The target was nicotinamide-nucleotide adenylyltransferase from Thermoplasmata.

Target sequence: MIVLFIGRFQPFHKGHLEVIKLYASKAEKILIGVGSAQYHHTLDNPFTYEERREMIRKSLEAEGIENFEIYPINDIHDYQRWVDHVASSLPKFDLVIARNPTTLKLFENKGYKVEKLPLLGGKDCRGSVIRKRMAEGKEWKHLVPAEVARYIEEIDGLSRIRQFYNSLLN

Starting nanobody, numbered sequentially along the chain: EVQLVESGGGLVQPGGSLRLSCAASGFEIRLYDMSWVRQAPGKGLEWIGRIDAGGGTDYNPSLKSLVTISRDNSKNTLYLQMNSLRAEDTATYYCARQDDFDPFFDYWGQGTTVTVSS

The predicted pose of the binder on its target:
Amino acid sequence: MIVLFIGRFQPFHKGHLEVIKLYASKAEKILIGVGSAQYHHTLDNPFTYEERREMIRKSLEAEGIENFEIYPINDIHDYQRWVDHVASSLPKFDLVIARNPTTLKLFENKGYKVEKLPLLGGKDCRGSVIRKRMAEGKEWKHLVPAEVARYIEEIDGLSRIRQFYNSLLN
Amino acid sequence: EVQLVESGGGLVQPGGSLRLSCAASGFEIRLYDMSWVRQAPGKGLEWIGRIDAGGGTDYNPSLKSLVTISRDNSKNTLYLQMNSLRAEDTATYYCARQDDFDPFFDYWGQGTTVTVSS
């Protein structure tokens, strides 16, 4: 069974990691689809696809998870063509796991098996909360895997986010 | 509680112009990528465009010359300016916020209806 997990991963956080850990022992392989892959360097989408890929890869390797592949999925803003767009960007997959009802419905309508994910990692373990904490100088590292925190420091990501945040105060 | 409320719809003559508003509450629009989407009667959803958290815009190529998306962060309000309206622009217009987990939307407004008719 090959599982597709779609997310934005802005950034990859502990909730995402818990989902992957839950499915890693059940699946032959986990395909990780990084959505909105073309968007970066804004407050809502601060990191590039390549940066998100490295955060995910390093975190999964540190957990000893080896049965994964990571792929970009650009937004095409076309609901009718989106599932075919995703399928053409990836190897074959059997099960789609996601949280967003639109994602689940679009895949189910095309004959894919779907499972809806619960919110894992607690209420604060969400991209928007993490990004706002970074912007405001509040504690955030406990919400992401250690490799994500290290990588964000390495690329000076906190300065990037604070620069965007300060430019929007007007 | 997150809410989006569209307004400014109504009846307009062909060739006319209209500005729609989307009042947001429960979050700061300056921190999110926001979109306008429409649905004509009996048709599927059609994306109009987006404004990112930094103010950059991106439009559906088929509508690019007819629409402008802007926002006023002090009023927490998103705008859609539409020009040179045609009968085919008759639709319900929605604003939407990008989902934290995937590339679609987690919150939508109720929509505001635009009718282009002579």

All structures and substitution effects described here were computed predictions, not measurements.

## Mutant 1: position 104

With leucine in place of Phe104 in CDR3, the nanobody ranked worse. The phenylalanine had nestled among target residues Tyr79, Trp82, Thr102, Thr103 and Leu106. Leucine reached all but Leu106, suggesting that it filled this largely hydrophobic site less completely.

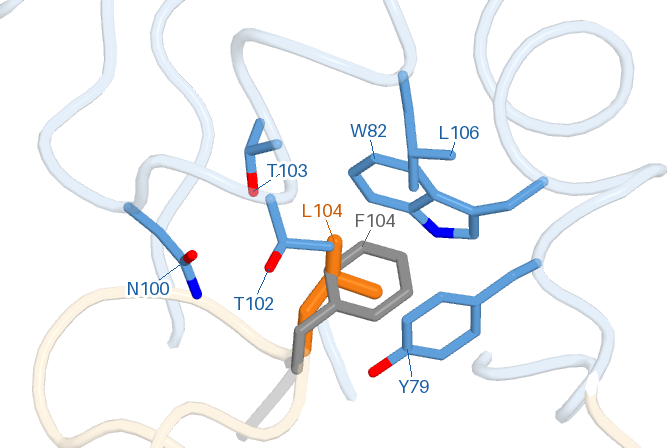
Leucine (orange) in place of Phe104 (gray), with target Tyr79, Trp82 and Leu106 in blue. In every panel, a dashed line is a polar contact in that particular model; the text follows the consensus of the predictions, so the two can differ.

## Mutant 2: position 30

Glycine in place of Arg30 in CDR1 reduced predicted binding. Arginine had rested against target Tyr165 and Leu168, whereas glycine only grazed Leu168. The missing side chain probably mattered, although binder Gln98 also lost its hydrogen bonds to the target.

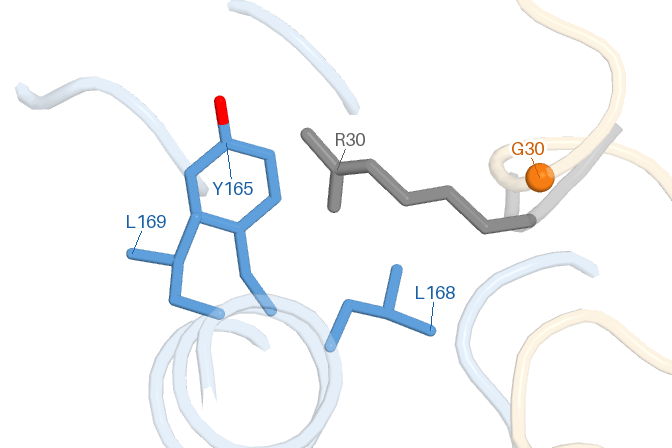
Glycine in place of Arg30, near target Tyr165 and Leu168.

## Mutant 3: positions 28 and 100

Aspartate in place of Glu28 in CDR1, with glutamine in place of Asp100 in CDR3, ranked far worse. In the parent, Glu28 formed a salt bridge with target Lys132, while Asp100 paired with target Arg8 and Arg131 and hydrogen-bonded to Ser128. The mutant could not be placed reliably, so disrupted charge pairing was only a possible cause.

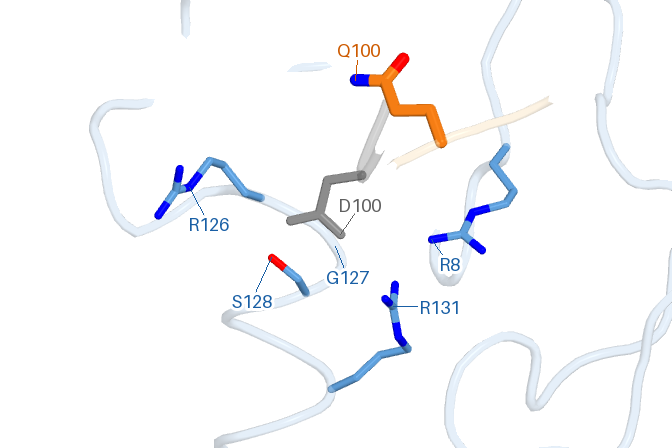
Glutamine in place of Asp100, with target Arg8, Ser128 and Arg131.

## Mutant 4: positions 32, 101 and 102

Glutamate in place of Tyr32, glutamine in place of Phe101 and threonine in place of Asp102 were together predicted to be severely damaging. Tyr32 had touched target Ser128, Phe101 had lain against target His13, His16 and Arg99, and Asp102 had hydrogen-bonded to target Thr103. No trustworthy pose emerged, and no single substitution could be blamed.

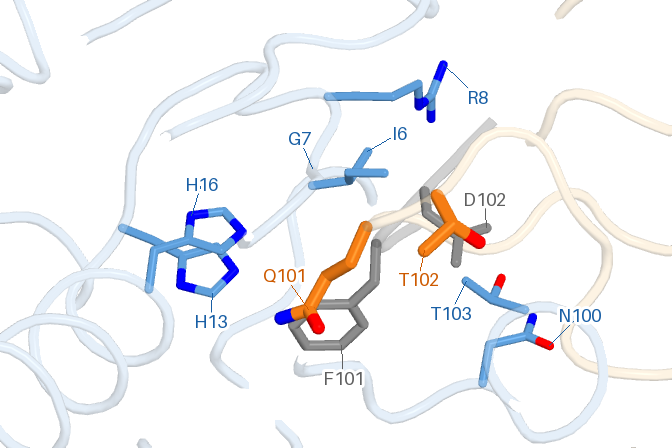
Glutamine in place of Phe101 and threonine in place of Asp102, near target His13, His16 and Thr103.

## Mutant 5: positions 30, 53 and 104

Combining leucine in place of Arg30, aspartate in place of Ala53 and methionine in place of Phe104 greatly reduced predicted binding. All the original residues had met hydrophobic groups, Ala53 in CDR2 touching target Leu43. Adding a charge there may have been costly, but the new pose was too uncertain to tell.

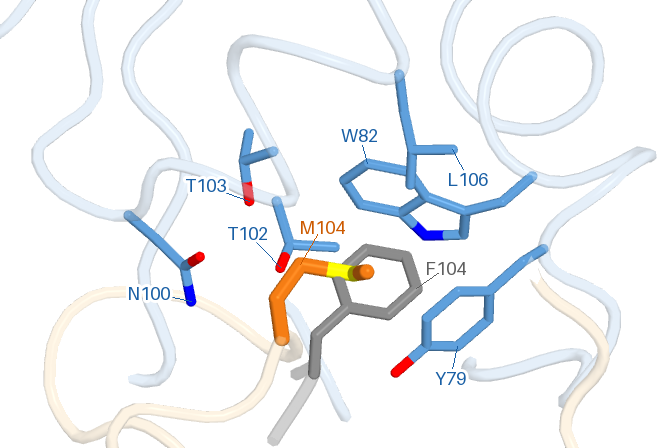
Methionine in place of Phe104, with target Tyr79, Trp82 and Leu106.

## Mutant 6: positions 28 and 52

Glutamine in place of Glu28, with tyrosine in place of Asp52 in CDR2, ranked worse. The neutral glutamine lost the salt bridge to target Lys132. Tyrosine gave up the aspartate's contact with target Thr42 and only brushed Tyr39, so its bulk apparently added little.

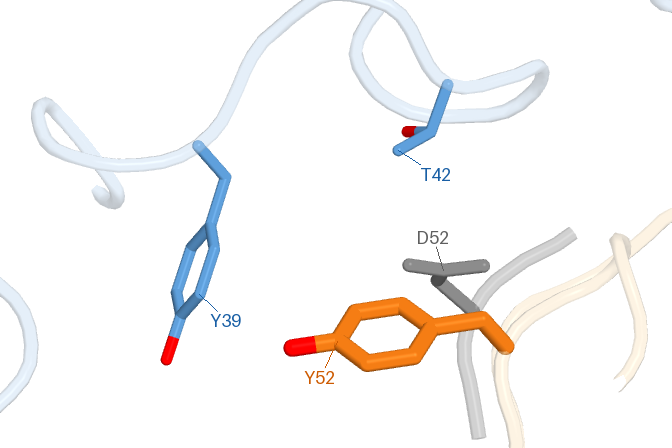
Tyrosine in place of Asp52, near target Tyr39 and Thr42.

## Mutant 7: position 33

Alanine in place of Asp33 in CDR1 improved predicted binding, and this mutant became the parent. The aspartate had hydrogen-bonded to target Asn45 and, through backbone, to Asp44, but it also held a negative charge close to that acidic residue. Alanine kept only the packing against Asp44, which gained a salt bridge with binder Arg50. Relief of repulsion probably outweighed the lost hydrogen bonds.

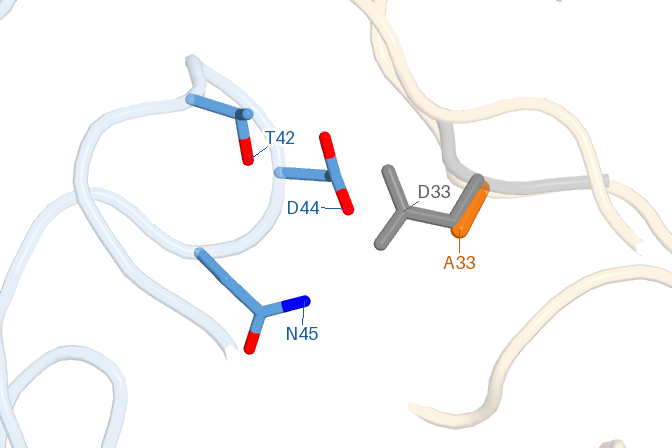
Alanine in place of Asp33, beside target Asp44 and Asn45.

## Mutant 8: positions 50 and 101

Proline in place of Arg50 in CDR2, with tyrosine in place of Phe101 in CDR3, ranked better, and both were carried forward. Tyrosine kept the backbone hydrogen bond to target Arg8 and the contact with Arg99, while its other target neighbours changed from His13, Leu119 and Arg126 to Phe5 and His16. Proline surrendered the salt bridge to target Asp44, but the binder's framework Trp47 gained contacts with target Asp75, Ile76 and Tyr79. Either substitution could have supplied the benefit.

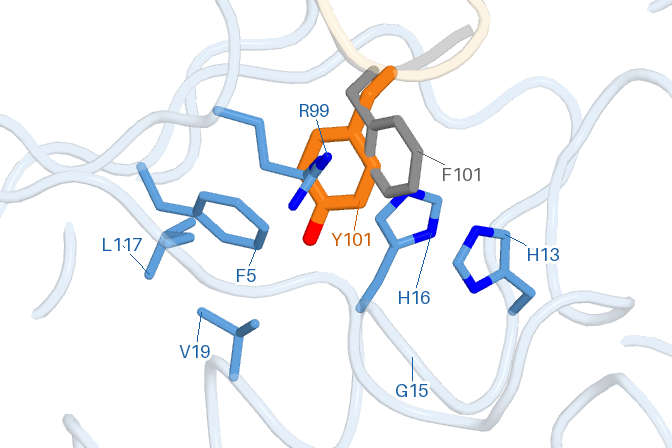
Tyrosine in place of Phe101, among target Phe5, His13, His16 and Arg99.

## Mutant 9: position 59

Histidine in place of Tyr59 in CDR2 left predicted binding essentially unchanged, and the parent was retained. Both side chains merely skimmed target His77, consistent with a peripheral position. Binder Glu28 lost its salt bridge without evident cost.

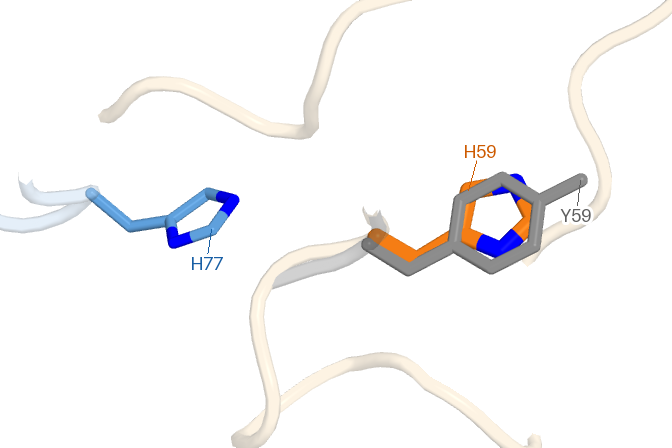
Histidine in place of Tyr59, near target His77.

## Mutant 10: position 99

Tryptophan in place of Asp99 in CDR3 was predicted to be damaging. The backbone hydrogen bond to target Arg8 survived, but a hydrogen bond to target Asn100 gave way to packing against Arg99 and Asn100. This polar spot seemed to prefer a small hydrogen-bonding partner to a large ring.

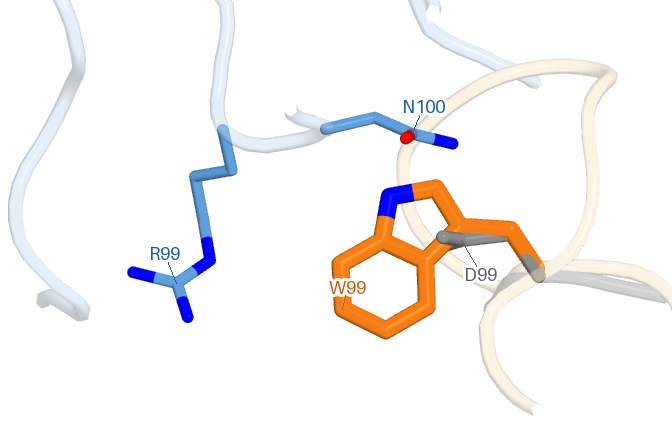
Tryptophan in place of Asp99, beside target Arg99 and Asn100.

## Mutant 11: positions 30, 50 and 105

With isoleucine in place of Arg30, arginine in place of Pro50 and asparagine in place of Phe105, the nanobody ranked better and became the parent. Isoleucine dropped a hydrogen bond to target Tyr165 but lay against both Tyr165 and Leu168, a plausible hydrophobic match. The restored Arg50 regained target Tyr39 and the salt bridge with Asp44. Position 105 still hydrogen-bonded to target Asn100 through its backbone. The individual contributions could not be separated.

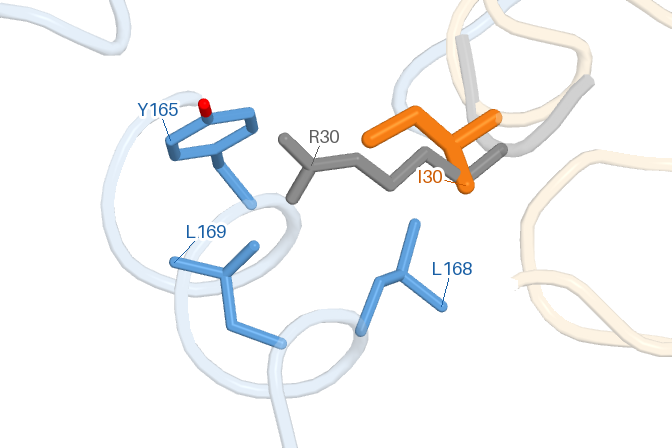
Isoleucine in place of Arg30, with target Tyr165 and Leu168.

## Mutant 12: positions 101 and 102

Tryptophan in place of Tyr101 and glutamate in place of Asp102 were predicted to be tolerated, without a gain, and were not kept. The larger ring added target His13, Gly15 and Val19 to its contacts, and glutamate reached the target backbone at Arg99 and Asn100. Binder Asp100, however, lost its salt bridge to target Arg131, perhaps offsetting these additions.

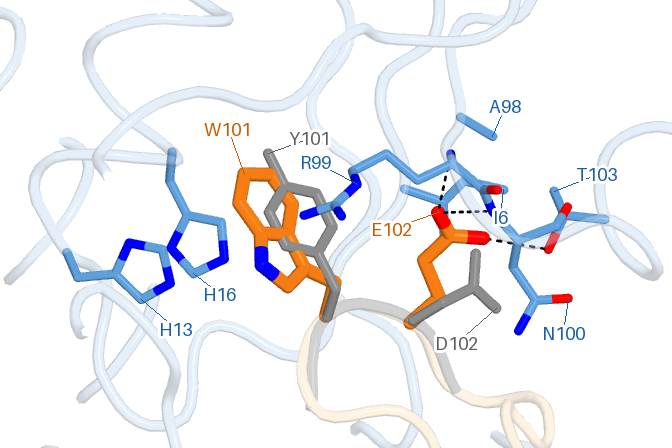
Tryptophan in place of Tyr101 and glutamate in place of Asp102, near target His13, His16, Arg99 and Asn100.

## Mutant 13: positions 54, 100 and 104

Serine in place of Gly54, tyrosine in place of Asp100 and tyrosine in place of Phe104 together ranked far worse. The nanobody shifted on the target. Ser54 gained target Thr42, but Tyr100 lost the aspartate's bonds to target Ser128 and Arg131, and Tyr104 no longer met target Tyr79, Trp82 or Leu106. One or both CDR3 sites may have been unable to accommodate tyrosine.

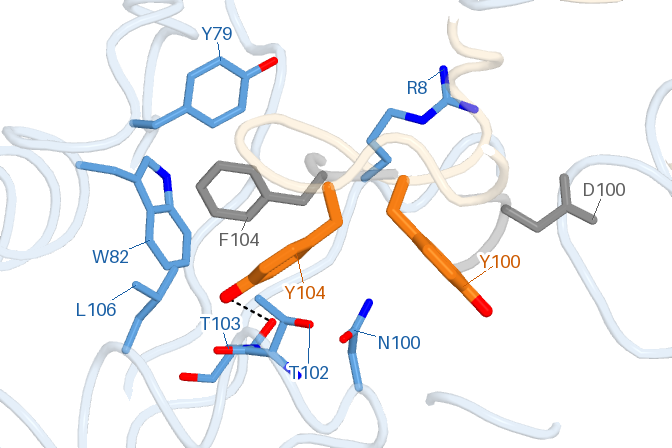
Tyrosines in place of Asp100 and Phe104, with target Arg8, Tyr79, Trp82 and Leu106.

## Mutant 14: position 52

Histidine in place of Asp52 reduced predicted binding. It replaced a like-charge approach to target Asp44 with a hydrogen bond and also leaned on target Tyr39. Yet binder Arg50 lost both of those partners and turned to target Asp75 and His77. Displacing this neighbour may have cost more than the histidine gained.

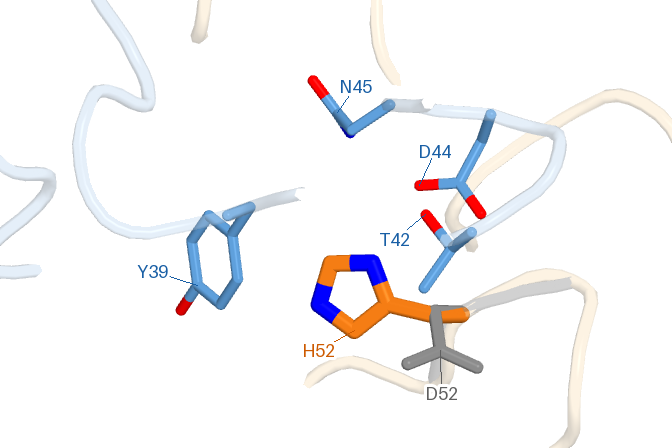
Histidine in place of Asp52, among target Tyr39, Thr42 and Asp44.

## Mutant 15: position 102

On its own, glutamate in place of Asp102 ranked level with the parent and was not adopted. Both acids touched target Asn100 and hydrogen-bonded to Thr103. The longer chain's extra hydrogen bonds to the target backbone brought no evident benefit.

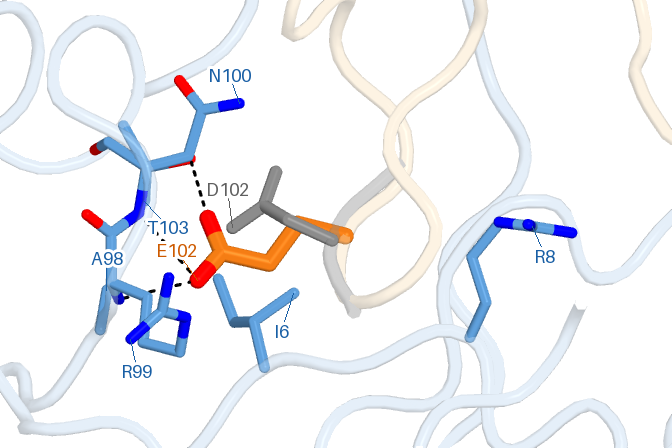
Glutamate in place of Asp102, near target Arg99, Asn100 and Thr103.

## Mutant 16: position 100

Asparagine in place of Asp100 ranked worse. Aspartate had sat against target Gly127, hydrogen-bonded to the side chain and backbone of Ser128, and paired with Arg131. Asparagine lost all of this and scarcely reached target Arg8. Because the two residues are similar in size, the negative charge probably held this arrangement together.

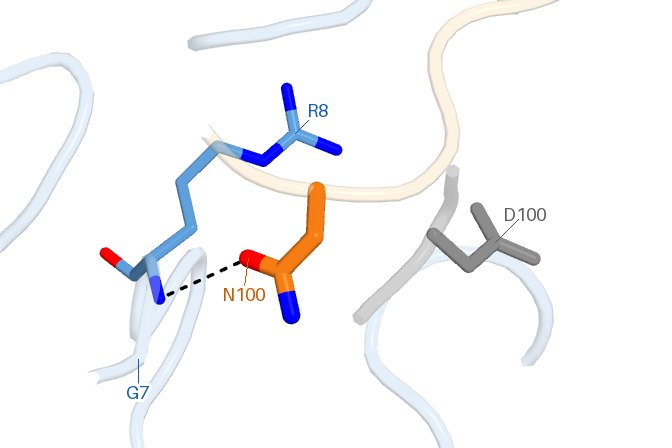
Asparagine in place of Asp100, with the old binder laid onto the new pose, near target Gly7 and Arg8.

## What the predictions favored

Mutant 11 was the best design and ranked far better than the start. It carried isoleucine in place of Arg30, alanine in place of Asp33, tyrosine in place of Phe101 and asparagine in place of Phe105.

Final sequence: EVQLVESGGGLVQPGGSLRLSCAASGFEIILYAMSWVRQAPGKGLEWIGRIDAGGGTDYNPSLKSLVTISRDNSKNTLYLQMNSLRAEDTATYYCARQDDYDPFNDYWGQGTTVTVSS

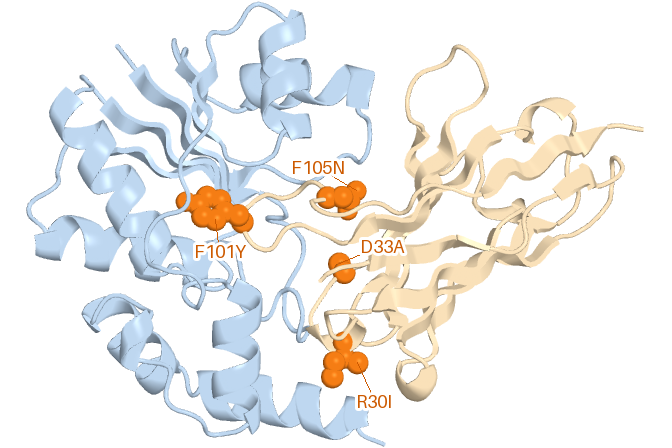
The final complex, with the target pale blue, the binder pale orange and side chains that differ from the start as orange spheres.

In CDR3, the predictions favored aspartate at 100 facing target Ser128 and Arg131, a small polar residue at 99, and phenylalanine at 104 against target Tyr79, Trp82 and Leu106. Position 101 accommodated different aromatic rings, 102 accepted either acid, and 105 contributed through its backbone. In the other loops, the preferred design placed a hydrophobic side chain at 30 against target Tyr165 and Leu168, and met target Asp44 with a small neutral residue at 33 and arginine at 50.

The predictions argued against an acid at 33, glycine at 30, loss of the charge at 100, replacement of Phe104, and bulky rings at 52 or 99. Extra contacts were not reliably predicted to be advantageous, particularly when a neighbouring residue lost its own.